# Reading a Nanobody Interface on a DUF4358 Domain, One Mutant at a Time

The target is a bacterial DUF4358 domain-containing protein; DUF marks a domain of unknown function. The binder is a nanobody, a single antibody domain that reaches its target mainly through three loops, CDR1 to CDR3. Both chains are numbered sequentially from their first residue.

Target sequence: MVLPDEFISNYYGVDVSTLDEYVFSMSETAVSAETIAILKSKDSGSTDALAASLQTVIDQKRSEMENYLPDQFQIVDKSSVHVEGNYVYLVISEHADSISQIILDGIR

Starting binder sequence: QVQLQESGGGLVQAGGSLRLSCAASGNLAELGIMGWYRQAPGKEREFVAAIGATGFPGYADSVKGRFTISRDNAKNTVYLQMNSLKPEDTAVYYCASGPGTYWGQGTQVTVSS

A model of the two together, with the target as the first chain:
């Protein structure tokens, strides 16, 4: 499900006003760590802050899954935040490598 | 399917306090992030607070420092402690799962000046 702007800004601290384009989607259920966030910053000065905000998504998912859902924890543990130009993105999925490549190809 | 039921609303004077409860049918831990939203007459529904499965909270700027969200997974209940209430906090308050997948029916909070 796609997250609303106020949720993204107030819960995850991603200031959507600094973004040209974005999608932030995650599973509807707490038993799945699946997350796709792709943030296009208006300027490159914001990418460090955006990366820090997406890192908190990883940290929260790790804490939620660690001793409860070992398969999901492994997926989260392999995840990292990526910065490419003005794009900052995160993919938490068992298919993360192929999804990330699709994102990179789309950025160009 | 999950049902959410809010309680604890009412009439209170400005500066007062109320505690809202949200009882969930089913396993609250499986719902993940839980939240509170509110809708004042003639306005759009707005985010108030959310809390992650392990208790990490987030708040709208208008309520930071006055409202506290908490959860008790063993009791399948989410709470919103509202302190230092203002007339502009008057609204129907809704409990929701995640960013709004399931909604309660709402509880009225009225803050008189």

The nanobody sits over a helix near the start of the target, where F7 and Y11 offer greasy, aromatic surface beside the polar N10. Q60 and E64 lie on a second helix, and A30 on a loop.

In the starting design, binder residues I33 and A50 pack against target F7 and Y11, and F47 packs against E6, F7 and N10. F56 packs on Y11 and Q60, while its backbone hydrogen-bonds to Y11, as does that of G52. A53 and T54 rest on E64, P99 covers M1, L3 and P4, and the backbone of E30 pairs with that of A30.

Structures and binding effects alike are computed, the effects by scoring interfaces that a model generated; nothing here was measured. Each mutant is compared with the best design so far.

## 1. F56M/P57A

Both changes are in CDR2. F56 lays its ring on target Y11 and Q60 and hydrogen-bonds to Y11 through its backbone; its neighbor P57 only grazes Y11. The mutant has methionine and alanine there.

It scores below the starting design, which remains the best so far. The model finds no placement it trusts, so the new contacts can't be read. One likely reason is that methionine, though greasy, lacks the flat aromatic ring that phenylalanine sets against Y11.

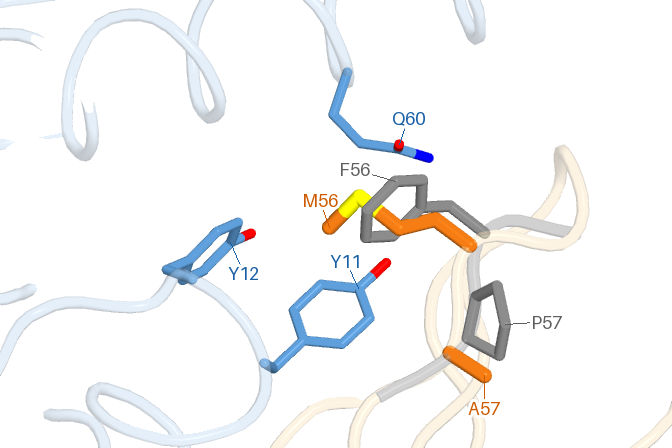
F56M/P57A in close-up, with the old side chains in gray, the new ones in orange and target residues Y11, Y12 and Q60 in blue. In every panel, a dashed line is a polar contact in that particular model; the text counts only contacts that most of the models share.

## 2. G32K/G52L

Here two glycines gain side chains. G32, in CDR1, lies at the edge of contact with target A30. G52, in CDR2, hydrogen-bonds to Y11 through its backbone. Lysine replaces the first and leucine the second.

The pair is predicted to be severely damaging, and the starting design is kept. No reliable pose emerges. Both changes put a long side chain where there was none, so crowding is a reasonable suspicion, though the two effects can't be separated.

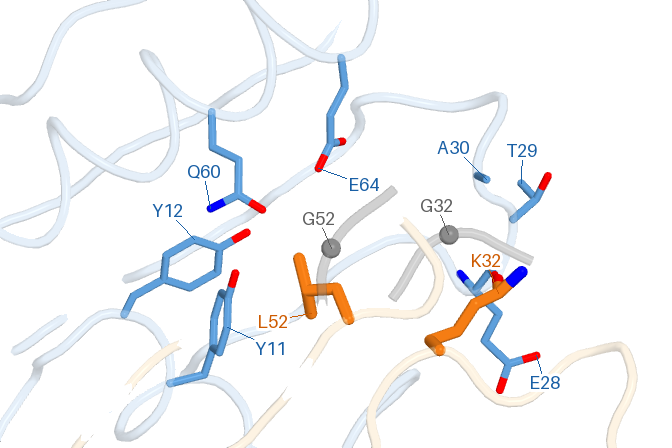
G32K/G52L in close-up, with target residues Y11, Y12, E28, T29, A30, Q60 and E64.

## 3. P57A/G58N

P57A returns, now beside G58N. In the starting design both P57 and G58 make only slight contact, P57 with target Y11 and G58 with N10 and Y11.

This mutant scores far above the starting design and becomes the best design so far, so A57 and N58 are carried forward. The side chain of N58 hydrogen-bonds to the backbone of N10 and packs on Y11, whereas A57 has no steady contact. The binder also shifts: Y37 now packs on V2 and F7 and hydrogen-bonds to N10, while F47 loses E6 and F7, and P99 loses M1. Asparagine probably helps by supplying a polar side chain that glycine lacks, but P57A and the shift may contribute.

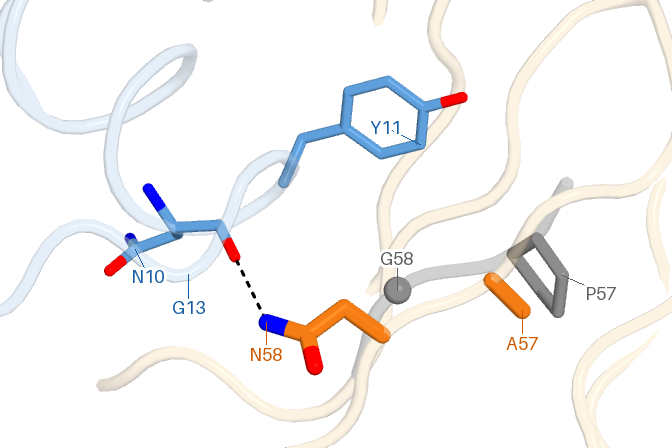
P57A/G58N in close-up, with target residues N10, Y11 and G13.

## 4. I51N/G100D

I51 is in CDR2 and just reaches target Y11. G100, in CDR3, passes close to V2 and F7. The mutant has a polar asparagine at 51 and a negatively charged aspartate at 100.

It is expected to be a weaker binder than the best design so far, which is retained. N51 touches Y11 as lightly as I51 did, D100 has no lasting contact, and P99 loses its packing on I8 as the pose moves. A charge placed near greasy V2 and F7 may be part of the cost.

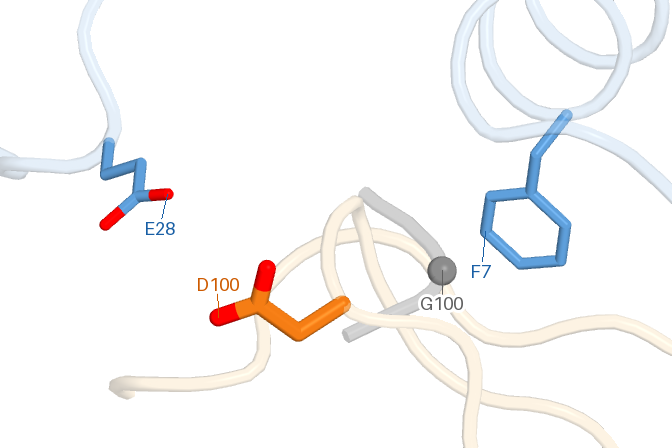
G100D in close-up, with target residues F7 and E28.

## 5. G35S/I51T

G35, at the end of CDR1, comes near target F7, and I51 again lies at the margin of Y11. Serine and threonine take their places.

The model expects a much weaker binder, and neither change is kept. It also offers no dependable pose to inspect. At 51, threonine follows asparagine in trading a greasy side chain for a more polar one, which may suit this position poorly; the share due to G35S is unknown.

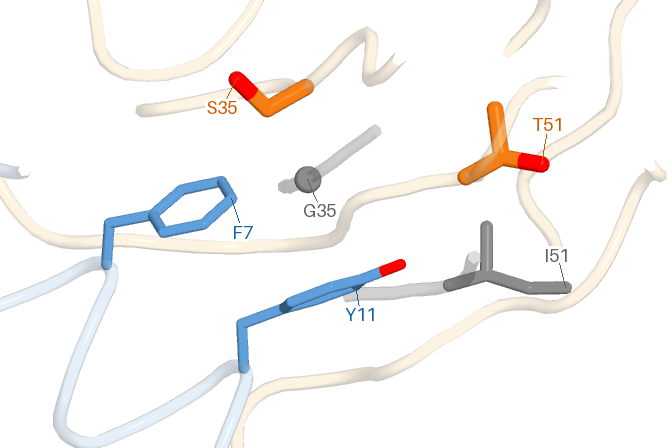
G35S/I51T in close-up, with target residues F7 and Y11.

## 6. I51W/F56H

This mutant enlarges I51 to tryptophan and turns F56 into histidine. In the best design so far, I51 has only marginal contact with target Y11, while F56 packs on Y11, T56 and Q60.

The change is predicted to be strongly damaging, so I51 and F56 stay. The interface is not modeled with any confidence. Histidine keeps a ring, but a smaller and more polar one, which probably makes a poorer greasy cover; the bulk of W51 could be equally to blame.

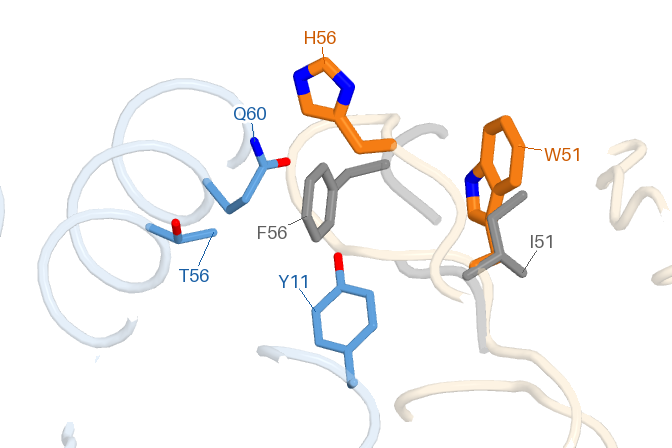
I51W/F56H in close-up, laid onto the earlier design's pose, with target residues Y11, T56 and Q60.

## 7. I33M/N58P

I33, in CDR1, packs on target F7 and Y11. N58 hydrogen-bonds to the backbone of N10 through its side chain and packs on Y11. The changes are to methionine and proline.

Together they score far below the best design so far, which stands unchanged. The predicted placement is too uncertain to interpret. Proline's side chain cannot form the hydrogen bond that N58 makes, a plausible loss, while the effect of I33M remains hidden behind it.

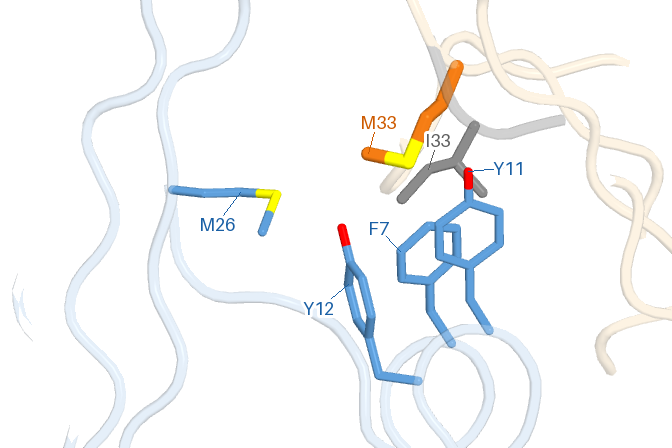
I33M in close-up, with target residues F7, Y11, Y12 and M26.

## 8. G52S/N58A

G52 contributes its backbone hydrogen bond to target Y11, and N58 its side-chain hydrogen bond to the backbone of N10, plus packing on Y11. Serine and alanine are small replacements for both.

Small as they are, they are expected to reduce affinity greatly, and G52 and N58 are kept. Again the model commits to no pose. Alanine, like proline, has no polar group to reach N10, which fits the idea that N58's side chain matters, though G52S is a second possible cause.

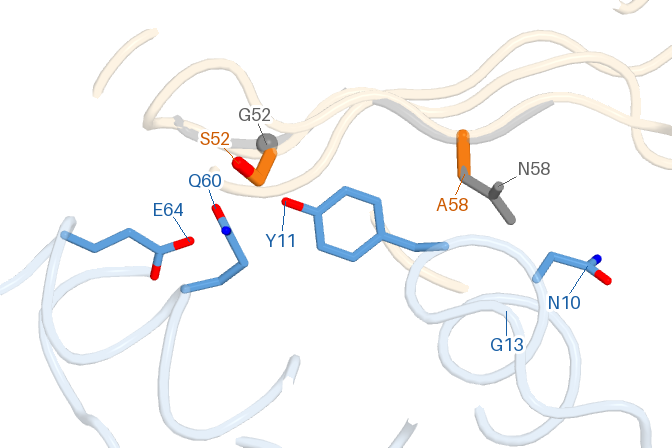
G52S/N58A in close-up, laid onto the earlier design's pose, with target residues N10, Y11, G13, Q60 and E64.

## 9. G52R/F56L

Arginine now replaces G52, whose backbone bonds to target Y11, and leucine replaces F56, which packs on Y11, T56 and Q60.

The mutant is predicted to bind far more weakly, and the best design so far is unaltered. Its binding pose is unresolved. Leucine is greasy but not aromatic, as methionine was at this position, so the missing ring is a fair explanation; the large, charged arginine is another suspect.

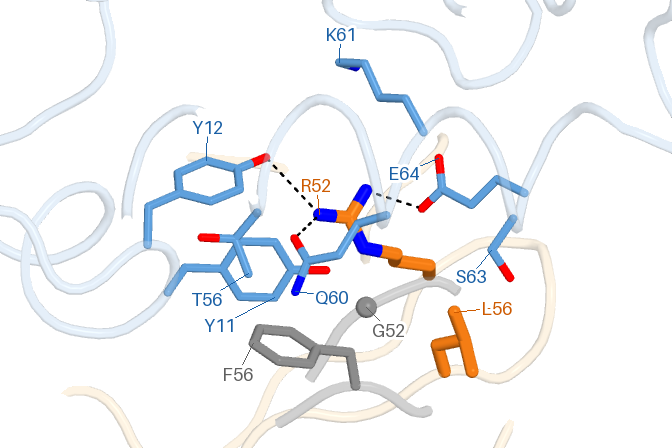
G52R/F56L in close-up, with target residues Y11, Y12, T56, Q60, K61, S63 and E64.

## 10. G32F/F56I

An aromatic ring is added at G32, which skims target A30, and one is removed at F56, which covers Y11, T56 and Q60.

A large drop in predicted binding follows, and both original residues remain. The model cannot settle how this mutant docks. Isoleucine is a third greasy side chain without a ring at 56, consistent with a need for aromatic packing, but the bulky F32 prevents a clean reading.

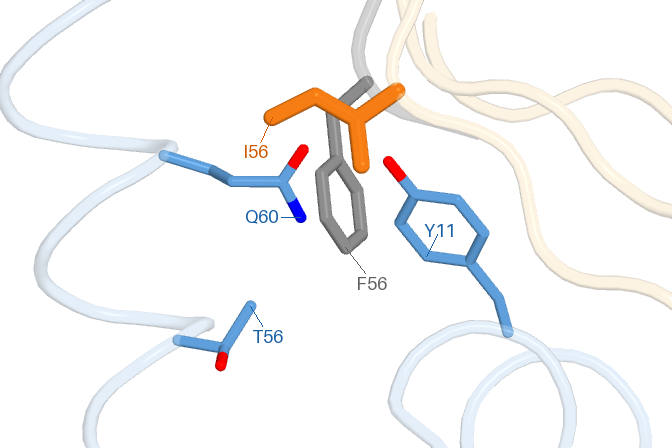
F56I in close-up, with target residues Y11, T56 and Q60.

## 11. I51F/F56W

Both positions receive larger aromatic residues. I51 has its usual faint contact with target Y11, and F56 packs on Y11, T56 and Q60.

The mutant scores below the best design so far, which is not replaced. Yet its pose is readable: F51 still only brushes Y11, and W56 retains all three packing partners while its backbone hydrogen-bonds to Y11. The listed contacts don't explain the decline. Extra bulk is one possibility, but no more than that.

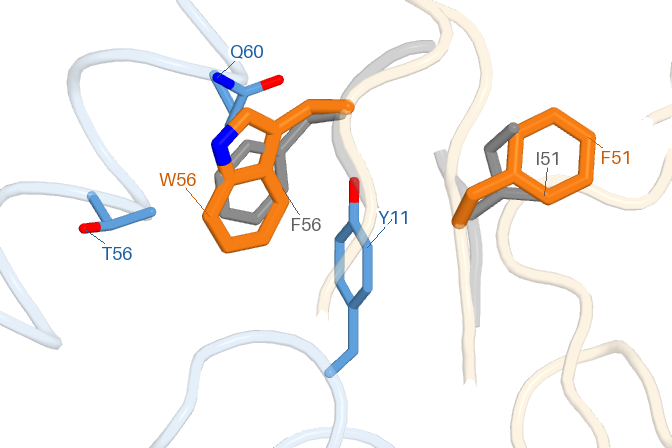
I51F/F56W in close-up, with target residues Y11, T56 and Q60.

## 12. F56Y/G100F

Tyrosine at 56 is phenylalanine plus a hydroxyl group; the original residue packs on target Y11, T56 and Q60. At 100, phenylalanine replaces a glycine that lightly meets V2 and F7.

The combination is predicted to be highly damaging, and F56 and G100 are retained. No trustworthy interface is available. The hydroxyl may be unwelcome in F56's packing, or the large ring at 100 may not fit; the pair cannot tell them apart.

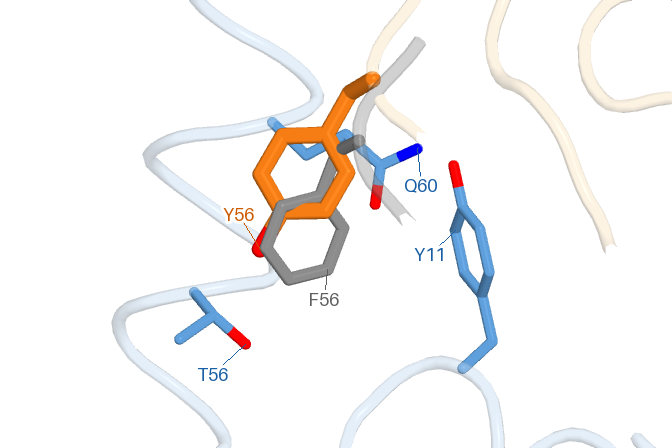
F56Y in close-up, with target residues Y11, T56 and Q60.

## 13. G52H/A53D

G52 is changed once more, here to histidine, with A53 beside it becoming aspartate. G52 holds its backbone hydrogen bond to target Y11, and A53 lies at the fringe of E64.

This mutant is expected to be a much weaker binder, so the best design so far persists. Its pose is not credible enough to describe. Leucine, serine, arginine and histidine at 52 all now appear in poorly scoring pairs, which suggests that even a modest side chain is unwelcome there.

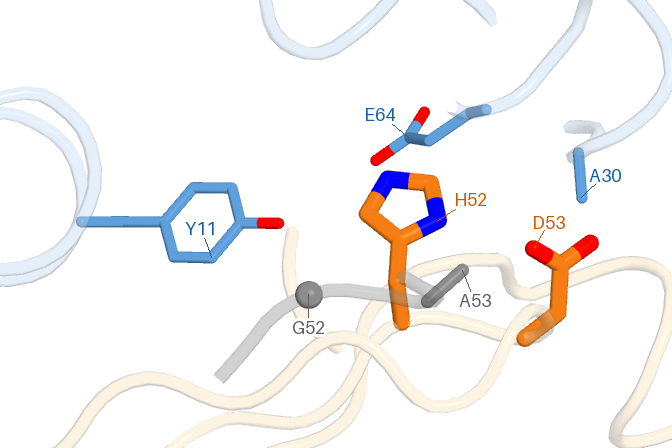
G52H/A53D in close-up, with target residues Y11, A30 and E64.

## 14. E30T/T54E

E30, in CDR1, lightly meets target T29 and A30. T54, in CDR2, hydrogen-bonds to Q60 and packs on S63 and E64. The changes exchange their residue types: threonine at 30, glutamate at 54.

The mutant scores above the best design so far and replaces it; T30 and E54 are carried forward. T30 packs on A30, and their backbones hydrogen-bond. A29 gains packing on T29, and the backbone of G32 pairs with that of E28. E54 still packs on S63 and E64 but loses the bond to Q60. F56 recovers its backbone bond to Y11 while losing its packing on Y11 and T56. The small, uncharged T30 may let CDR1 settle closer, though the gain belongs to the pair.

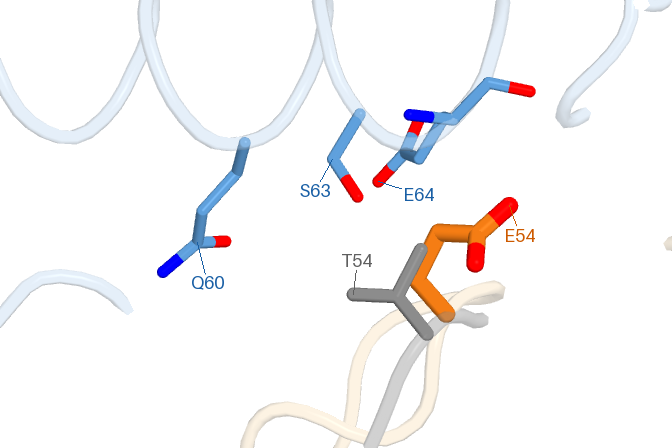
T54E in close-up, with target residues Q60, S63 and E64.

## 15. G32T/G100D

G32 now has a backbone hydrogen bond to the backbone of target E28. G100 lies loosely against V2, P4 and F7. Threonine and aspartate replace them.

The mutant is predicted to bind less well than the best design so far, which is kept. T32 packs on A30, but the backbone bond to E28 is gone, as are T30's contacts with A30 and A29's with T29. T101 gains packing on P4. D100 packs on E28, and because both are negatively charged, repulsion probably contributes.

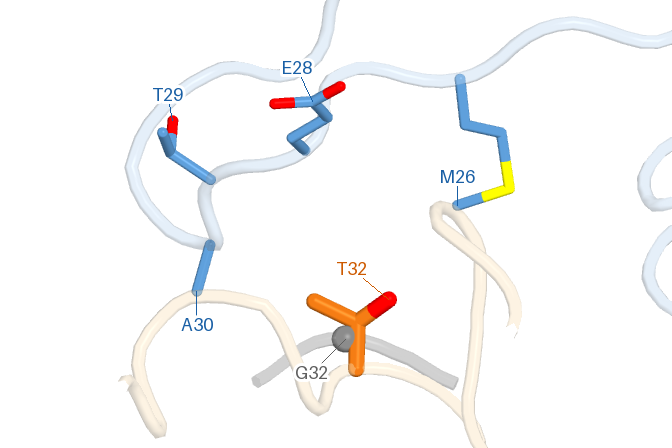
G32T in close-up, with target residues M26, E28, T29 and A30.

## 16. N27Y/I33N

N27, in CDR1, just meets target T29. I33 is far more engaged, packing on F7, I8, Y11 and M26. The mutant has tyrosine at 27 and asparagine at 33.

It scores far below the best design so far, and both changes are dropped. The model gives no firm view of the complex. Asparagine is polar, a poor match for the greasy residues around I33, so that change is a likely contributor; N27Y is not isolated.

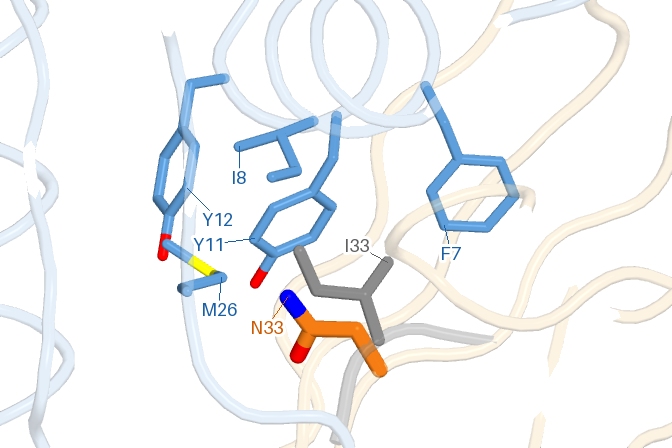
I33N in close-up, laid onto the earlier design's pose, with target residues F7, I8, Y11, Y12 and M26.

## 17. L31W/G98K

L31, in CDR1, skirts target E28, T29 and A30, while G98, in CDR3, approaches E28. Tryptophan and lysine are substituted.

Affinity is expected to fall sharply, and L31 and G98 stay in place. On charge alone, lysine near E28 might look attractive, but there is no reliable pose to show whether they meet. Both new side chains are much larger than the old, so crowding may outweigh any attraction.

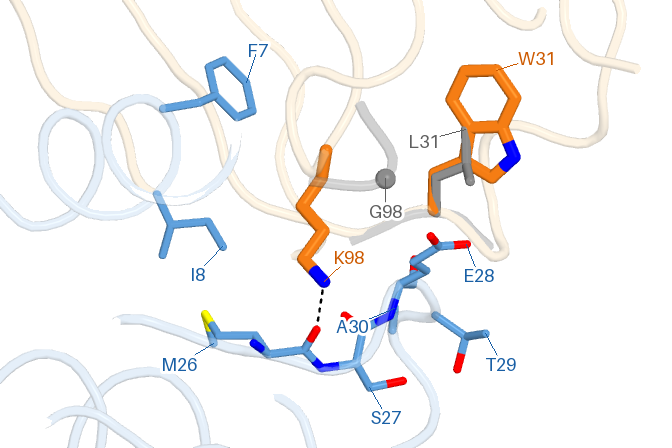
L31W/G98K in close-up, with target residues F7, I8, M26, S27, E28, T29 and A30.

## 18. A50F/F56W

A50 packs on target Y11. F56 packs on Q60 and hydrogen-bonds to Y11 through its backbone. Phenylalanine and tryptophan enlarge both.

The pair is predicted to be very damaging, and the best design so far is again kept. The docked arrangement is left undetermined. F56W also scored poorly beside I51F, but less severely and in an earlier design. The bulk of F50 in place of a small alanine may therefore add to the harm.

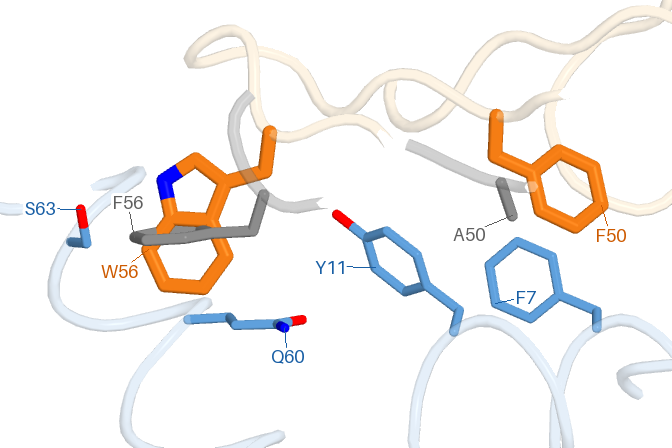
A50F/F56W in close-up, with target residues F7, Y11, Q60 and S63.

## The final design

The overall best is the E30T/T54E mutant, which also carries P57A and G58N. It scores far above the starting design, with moderate confidence in its modeled interface.

Final binder sequence: QVQLQESGGGLVQAGGSLRLSCAASGNLATLGIMGWYRQAPGKEREFVAAIGAEGFANYADSVKGRFTISRDNAKNTVYLQMNSLKPEDTAVYYCASGPGTYWGQGTQVTVSS

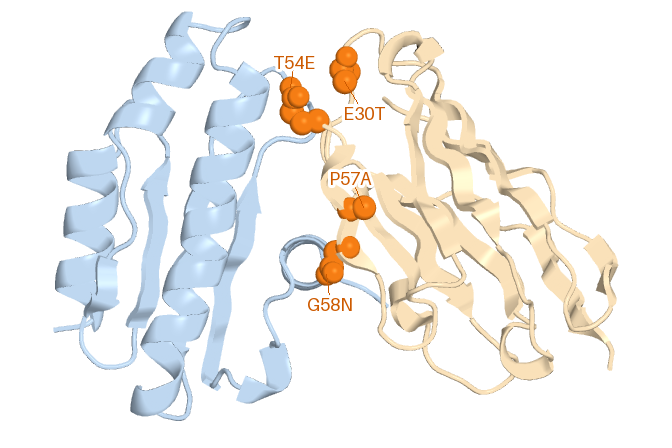
The whole final complex, with the target in pale blue, the binder in pale orange and the side chains that differ from the start as orange spheres.

## What this target wants from a binder

The predictions favor a greasy center with polar contacts around it. I33 packs on target F7, I8, Y11 and M26, with P99 against F7, I8 and M26. Neither methionine nor asparagine at 33 appears in a successful mutant, so isoleucine is the safe choice, although each came with another change.

Position 56 favors phenylalanine. Methionine, leucine, isoleucine, histidine, tyrosine and tryptophan all occur in mutants that score lower. An aromatic ring alone is thus not enough, but every one of these changes had a partner. I51 is similar: polar and larger aromatic replacements both accompany losses, despite its slight contact.

Position 58 wants a side chain that can hydrogen-bond to the backbone of N10. Asparagine arrives with the largest gain, and mutants with proline or alanine there fall far behind. Y37 adds another hydrogen bond to N10 and packs on V2 and F7.

Glycine looks best at 52, where it hydrogen-bonds to Y11 through its backbone and where four different side chains all accompany large losses. Glycine is also favored at 32, which pairs with the backbone of E28, and at 100, where aspartate and phenylalanine both do poorly. A small residue at 50 also appears prudent.

At the edges, threonine at 30 and glutamate at 54 are favored as a pair, their separate shares unknown. The things to avoid are bulk at the glycines, polar residues at 33, and negative charge in CDR3 near E28. Since most changes were tested in pairs, these remain working rules, and whether the final design binds is still unknown.